# Substitutions in a minibinder against a DUF1838 domain-containing protein

A tryptophan in a target loop, right after a proline, is the landmark of this site. The target is a DUF1838 domain-containing protein from Gammaproteobacteria, and the binder is a 64-residue, three-helix miniprotein. Every structure here is predicted, and every binding outcome is computed from those structures rather than measured.

Target: MNCALPRPICRARHLLHAACVAIAAGLAAPTAAAEFPDVSDPRTAMETWLRLKGDIAGGVTYEWATGTAYGVPQDADGVALFSIESVTIRQFRRLAEDLYEERTIACRLYRDAVSGAFIDEFVNPLTGKRTELRIPCGSGQPVRYSPERVALLVDVPWESSILDRPVTLELLRAGDEVIIRRRAFSAFTPAGGKVRRELAIDTFTLPAASLADPGITSLAPSYSWDAVRDWSGFLDMGDLPGHMYWSVVGKNFRRAEELPAEFRAELEERDPGVLERTPDWEAGHD

Starting binder: KKVTYKEFLKEVKKYRKITKKYPKHKKAERLFDLLIKEYKNGEVEFDKDSLKSVLDKIIKIAKE

The predicted pose of the binder on its target:
């Protein structure tokens, strides 16, 4: 069972191919450290993040996500408020050896937390108030990545989530898979507002062989995003103490046709042709 | 002290109309769209003074 491999490298040699193992290992085997990206290196962490989130070679990707936002009043059980389903159409451009720019188009739809029907408003079960949810699709803020920092390209006149720090990743090998995590603990004060706190965790799971292959420019992992954050302002929670929990899962696709059919149909009804658009690289240069 | 959702949308709509006549109104439109998106995503929040400050800055950008 010799694979009749005319190739210089034979991986099936571990237990079964003693005669060729030393030569193939000596010629073909990089060190184990050289096979995986070293995410403690800032450039490697940045490039790995871009491969996780999209296509570092500049192709269009479709990040699909679905999940539920929960309200958690102080001293009470959490209750589902609404569900979301979204797509982020993403592209990167390499501007220099150590510099990438990200541009996006993002769409978020809302679903009733119980029935799963698409909705534009809901009655908040914690307050009894009717809240409008609908957000049109739109361009995201452009972002630049370098080994030293992630920076917003467009100067916005308001404080937003901090992106001005290097990408930091944790990596764990689990058999034939890897688990990669990014944790963000943040506190910032919007102008005139109170301190806002967030814990957010991105978790990615993917084949180890995919991560090890630099020729794979888009890793397309399965992922989750979990966040605990203060009440969103649009909920009009008043003085009710508590917080939100967002529980989201997702996947990256290469083609819009891979998005769930019901979601695609609803997007096309609301914003015809949006899935044929790509990020606008002419905006913000003027 | 925080603006309500209805107050936020009302002020943004008012300022959006004001910017239509300015040279960089398309840039202002993008900033308003992003502001609404971030507000509904829970990424920002405002009281009356901070919202006015932000919206006045968008007006200034639109005039440039």
């Amino acid at each position: 069972m010799n694979c009749a491999l005319p190739r210089p490298i034979c991986r099936a040699r571990h237990l079964l191919h003693a005669a060729c193992v030393a030569i193939a290992a000596g010629l073909a085997a990089p060190t184990a450290a050289a096979e995986f990206p070293d995410v403690s290196d800032p450039r490697t962490a940045m490039e790995t993040w871009l491969r996780l989130k999209g296509d570092i070679a500049g192709g269009v990707t479709y990040e699909w996500a679905t999940g539920t936002a929960y309200g958690v009043p102080q001293d009470a059980d959490g209750v589902a408020l609404f569900s979301i389903e979204s797509v982020t159409i993403r592209q990167f451009r390499r501007l220099a050896e150590d510099l990438y720019e990200e541009r996006t188009i993002a769409c978020r739809l809302y679903r009733d937390a119980v029935s799963g029907a698409f909705i534009d408003e809901f009655v908040n079960p914690l307050t009894g108030k009717r809240t409008e949810l609908r957000i049109p699709c739109g361009s995201g803020q452009p972002v630049r990545y370098s080994p030293e920092r992630v920076a917003l390209l467009v100067d916005v006149p308001w404080e937003s989530s901090i992106l001005d720090r290097p990408v930091t990743l944790e990596l764990l090998r689990a058999g034939d898979e890897v688990i990669i995590r990014r944790r963000a603990f943040s506190a910032f004060t919007p102008a005139g507002g109170k301190v806002r706190r967030e814990l957010a965790i991105d978790t990615f799971t993917l084949p180890a062989a995919s991560l090890a292959d630099p020729g794979i420019t888009s890793l397309a992992p399965s992922y989750s995003w979990d966040a605990v954050r203060d009440w969103s302002g649009f909920l009009d929670m008043g003085d009710l103490p508590g917080h939100m929990y967002w529980s989201v899962v997702g996947k990256n696709f290469r083609r819009a046709e891979e998005l769930p059919a019901e979601f695609r149909a609803e997007l096309e009804e609301r914003d015809p042709g949006v899935l044929e658009r790509t990020p606008d690289w002419e905006a913000g240069h003027d | 002290k925080k603006v309500t959702y209805k107050e936020f949308l009302k002020e943004v709509k008012k300022y959006r109309k004001i910017t239509k006549k300015y040279p960089k109104h398309k840039k202002a439109e993008r900033l308003f769209d992003l502001l609404i998106k971030e507000y509904k995503n829970g990424e920002v929040e405002f009281d009356k003074d901070s919202l006015k400050s932000v919206l006045d800055k968008i007006i200034k950008i639109a005039k440039e």

The binder's second and third helices gather around that pair, target P157 and W158, while binder Y5 and Y39 lie against target F234. Each variant is compared with the baseline, meaning the best design so far.

## L35I, K40L and K57R

Engineered into the starting design, these substitutions leave predicted binding about the same. Binder I35 still rests on target W158. L40 trades the lysine's hydrogen bonds to the target backbone for contact with target F234, and R57 adds a hydrogen bond to the backbone of target P157. The changes bring no net gain, so the baseline stays.

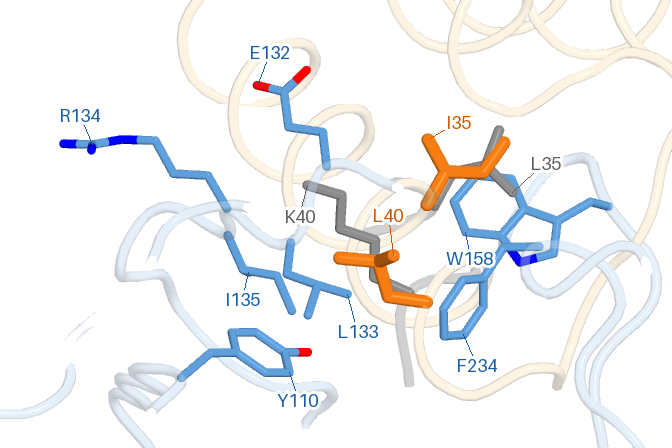
K40L and L35I near target I135, F234 and W158, with old side chains gray, new ones orange and target residues blue. In every panel, a dashed line is a polar contact in that particular model; only those that persist from model to model count as bonds in the text.

## L31V and L35I

Were the binder to take on this pair, the predicted result would be weaker binding. Both original leucines touch target W158, and the variant has no reliable docking. Since I35 is tolerated in the previous variant, I suspect the shorter V31, though neither is tested alone.

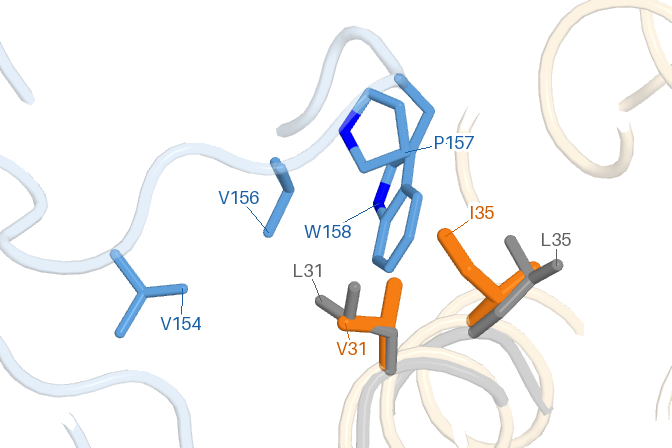
L31V and L35I laid onto the earlier design's pose, near target V156, P157 and W158.

## L31A, Y39L and E45K

With these in place, modelled binding is weaker than the baseline's. The variant's placement is uncertain, so only the old contacts offer clues. Alanine removes most of a side chain lying on target V156 and W158, leucine replaces the ring against target F234, and E45K reverses a charge near target K194.

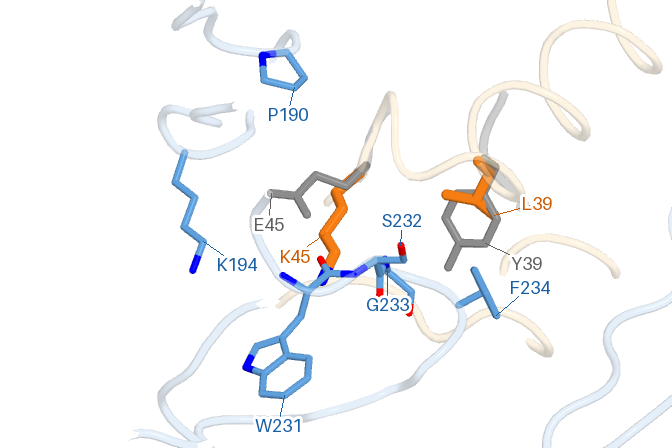
E45K and Y39L laid onto the earlier design's pose, near target P190, K194 and F234.

## L35H, E38K and K57M

The prediction is that this combination weakens binding. No dependable pose emerges. Binder L35 and E38 both contact target W158 in the baseline, and lysine cannot accept a hydrogen bond from the indole as glutamate can. That is a plausible cost, as is a more polar residue at 35.

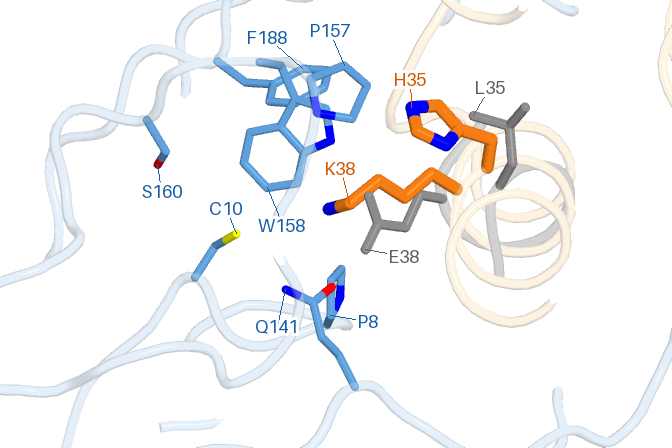
E38K and L35H near target Q141, W158 and S160.

## D47I and I58L

Following these substitutions, the binder is expected to hold the target about as tightly as before. Binder position 47 only grazes target G192 with either side chain. L58 reaches target W158 as well as P157, but without a clear benefit, and the baseline is unchanged.

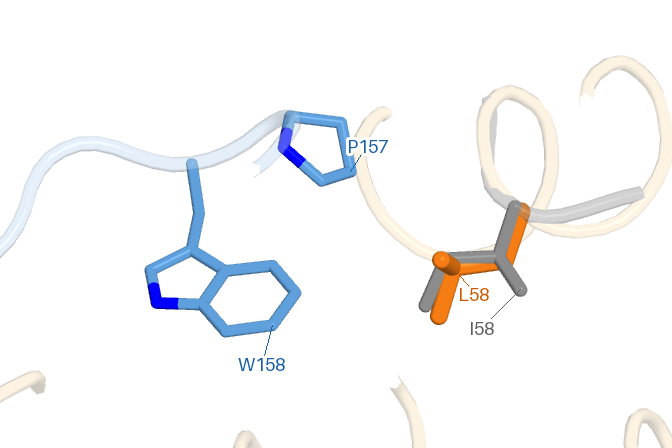
I58L beside target P157 and W158, with the old binder laid onto the new pose.

## L34A, E38R and K40L

Built into the baseline, this set loosens predicted binding. The complex is too uncertain to read new contacts from. K40L has already appeared in a neutral variant, which points toward losing binder L34 and E38, both partners of target W158.

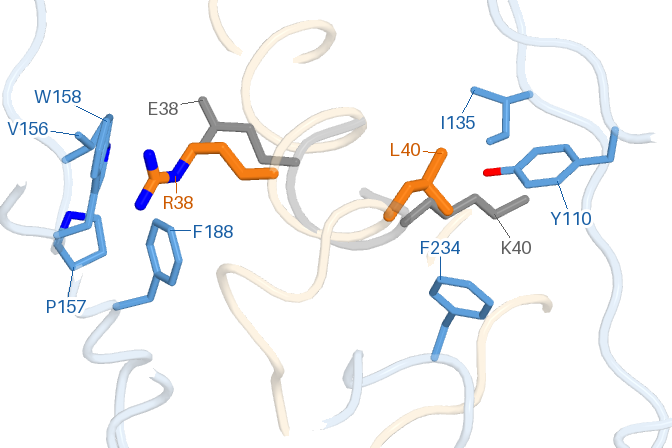
K40L and E38R near target I135, F234 and W158.

## L35F, G42S and I61F

Adding these would, by the prediction, cost binding. Again there is no trustworthy pose. The phenylalanines may crowd target W158 and P157, or serine may disturb the binder loop where the G42 backbone hydrogen-bonds to target R196.

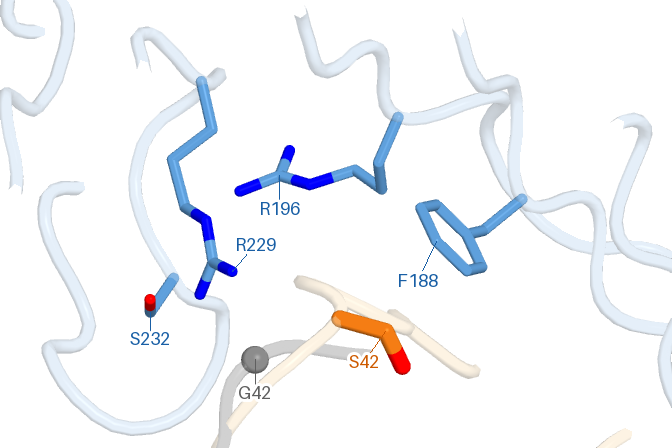
G42S near target F188, R196 and R229.

## K40M and N41D

With this pair in place, predicted binding is far stronger, and the variant becomes the baseline. Binder D41 turns a hydrogen bond with target R108 into a salt bridge, and its backbone bonds to target R229. M40 gives up the lysine's hydrogen bonds and nestles against target I135 and F234.

Leucine at 40 reaches those same residues in a neutral variant, so I lean toward the new charge pair as the explanation. Neither substitution is isolated, however.

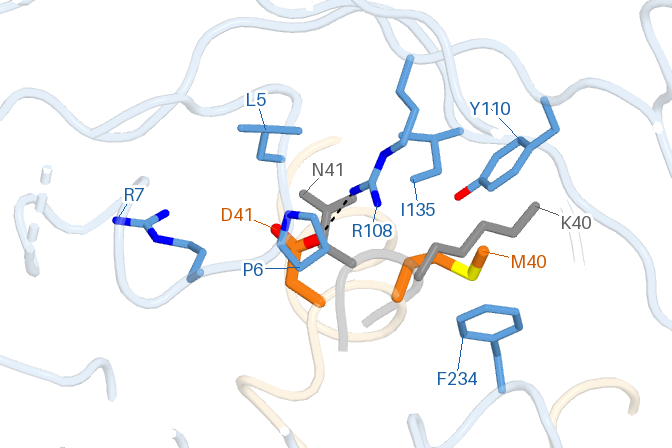
K40M and N41D near target R108, I135 and F234.

## L31F, D33P and F46L

The computed effect of this trio is weaker binding. The binder shifts: F31 lacks the leucine's contact with target W158, P33 leaves target P136, and Y5 loses its hold on target F234 and the E132 backbone. Proline inside helix 2 is a likely culprit because it cannot donate a helical hydrogen bond.

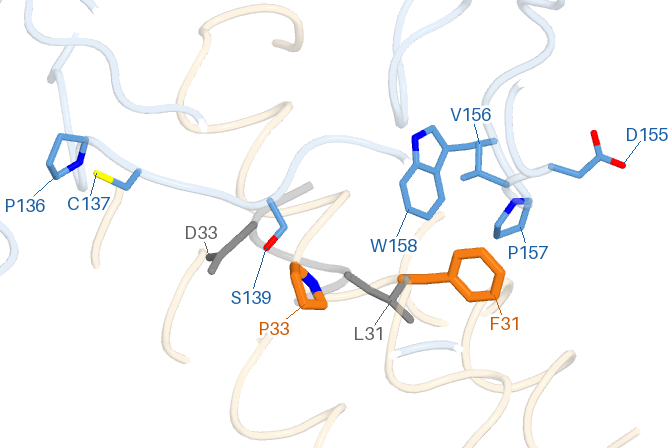
L31F and D33P near target P136, V156, P157 and W158.

## L9M and I58L

Following these substitutions, the binder is predicted to bind less tightly. L58 sits more closely on target P157 and W158, but M9 loses the leucine's contact with target E132, and binder E38 loses its hydrogen bond to target Q141. Those losses may outweigh the added packing.

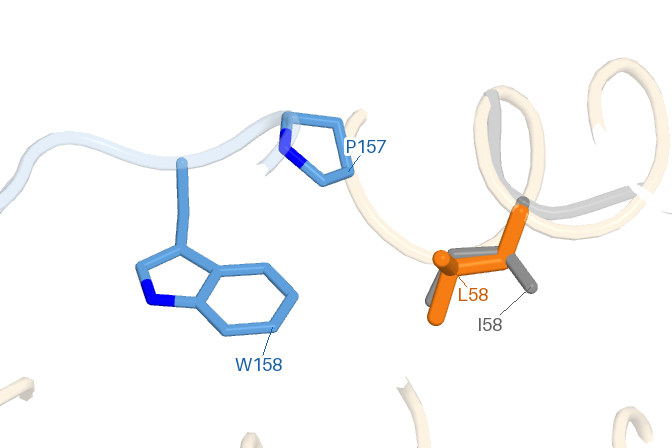
I58L beside target P157 and W158.

## L34V and I61L

Introduced together, these conservative substitutions reduce predicted binding. Binder V34 still touches target Q141 and W158, and L61 still touches target P157, so the contacts do not explain the drop.

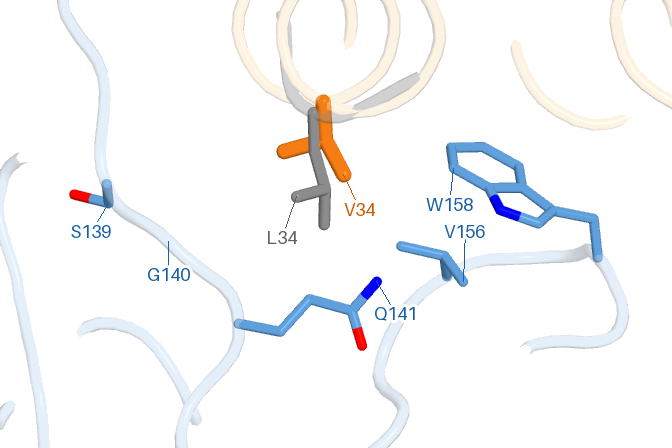
L34V near target Q141, V156 and W158.

## D33E and L34K

Were the binder to adopt these, modelled binding would fall. K34 gains a salt bridge to target E159, but the pose moves. E33 slips off target P136, and hydrogen bonds disappear from binder Y5 to target E132 and from binder E38 to target Q141. The new salt bridge apparently cannot pay for that rearrangement.

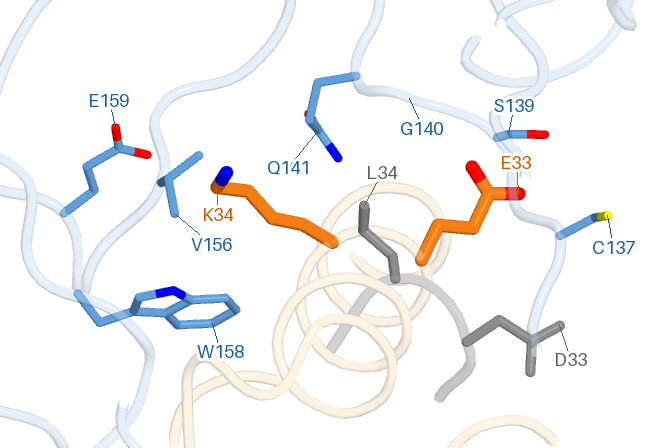
L34K and D33E near target Q141, W158 and E159.

## Y5H and L31F

With these in place, predicted binding is stronger, giving a new baseline. Binder H5 keeps the tyrosine's contacts, including target F234 and the E132 backbone. F31 spans target V156, P157 and W158, a broad nonpolar surface that suits a ring. L31F also appears in the weaker variant containing D33P, so its value seems to depend on context, and H5 may share the credit.

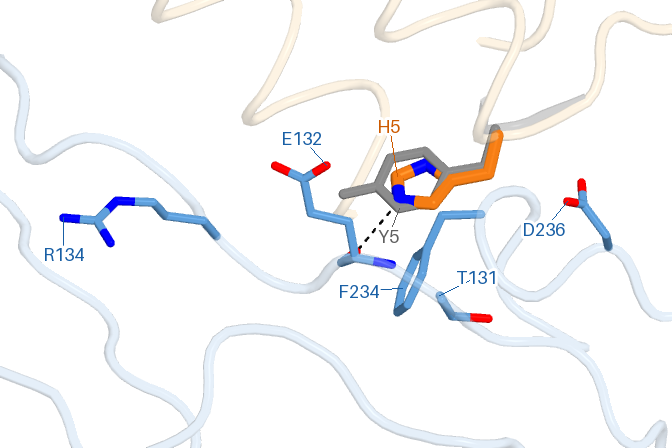
Y5H near target T131, E132, F234 and D236.

## R30K, D33N and K37M

These substitutions are expected to strengthen binding, and they are carried forward. Binder K30 forms a salt bridge with target D280, while N33 stays on target P136. M37 removes a positive charge near target R108 and settles against target A106 and G138. Both the added attraction and the relieved repulsion could contribute.

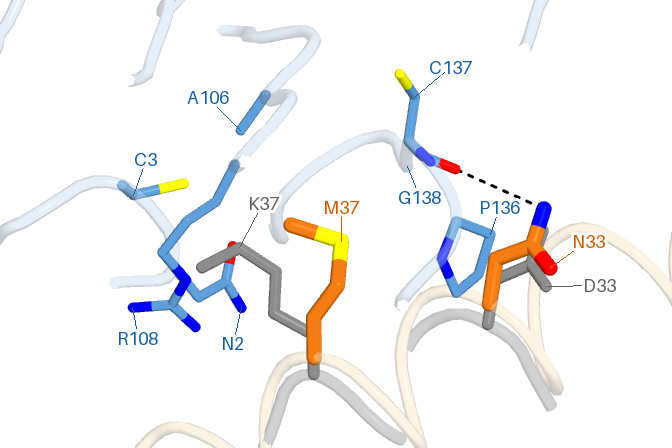
K37M and D33N near target A106, R108, P136 and G138.

## F31W, Y39F and M40Q

Following these changes, the binder is predicted to bind far less tightly. W31 loses target W158, although F39 keeps target F234. Q40 gains hydrogen bonds to target R108 and Y110 but loses contact with target I135, and the salt bridge from binder K30 to target D280 vanishes. My inference is that the new polar bonds cannot replace what is lost.

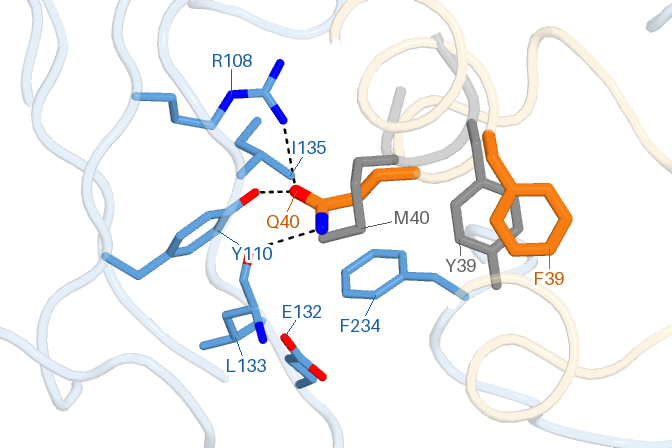
M40Q and Y39F near target R108, Y110, I135 and F234.

## K13R, R16K and E43L

Engineered into the baseline, this set tightens predicted binding and is kept. Binder R13 makes a salt bridge with target E132, where lysine has no lasting contact. L43 replaces a loosely engaged glutamate, leaning on target F188 while its backbone hydrogen-bonds to target S161. K16 only brushes target P136, so it probably matters least.

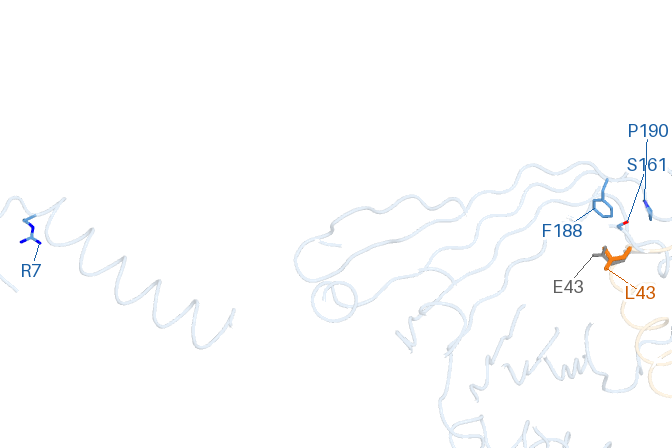
E43L near target S161, F188 and P190.

## The resulting design

That last variant is the overall best, with a confidently modelled interface and far stronger predicted binding than the start. It carries Y5H, K13R, R16K, R30K, F31 in place of L31, D33N, K37M, K40M, N41D and E43L.

Final binder: KKVTHKEFLKEVRKYKKITKKYPKHKKAEKFFNLLIMEYMDGLVEFDKDSLKSVLDKIIKIAKE

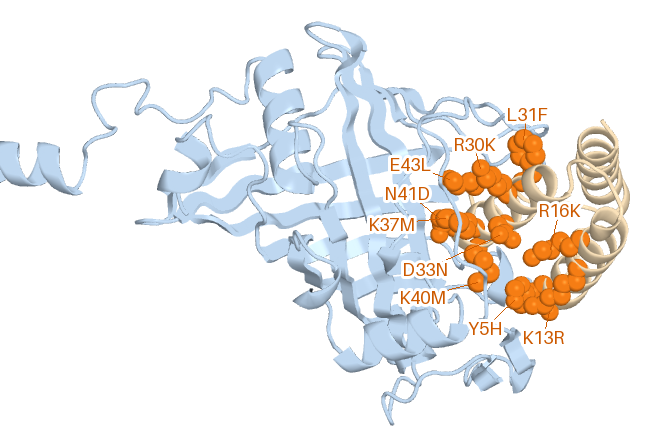
The whole final complex, with the target pale blue, the binder pale orange and side chains that differ from the start as orange spheres.

## What this target wants

The predictions favor a nonpolar cradle around target P157 and W158, built from binder F31, L34, L35, V54, I58 and I61, with E38 hydrogen-bonding to the tryptophan. They also favor rings at binder 5 and 39 against target F234, methionine at 40 between target I135 and F234, and nonpolar side chains at 37 and 43.

Around that core, the favored charges complement the target: binder D41 with target R108, K30 with target D280, and R13 with target E132.

Variants fare worse in the predictions when they shrink binder 31 or 34, put a positive charge at 34 or 38, place proline in helix 2, or combine tryptophan at 31 with glutamine at 40. Every substitution comes in a group, so treat these single-position preferences as inferences.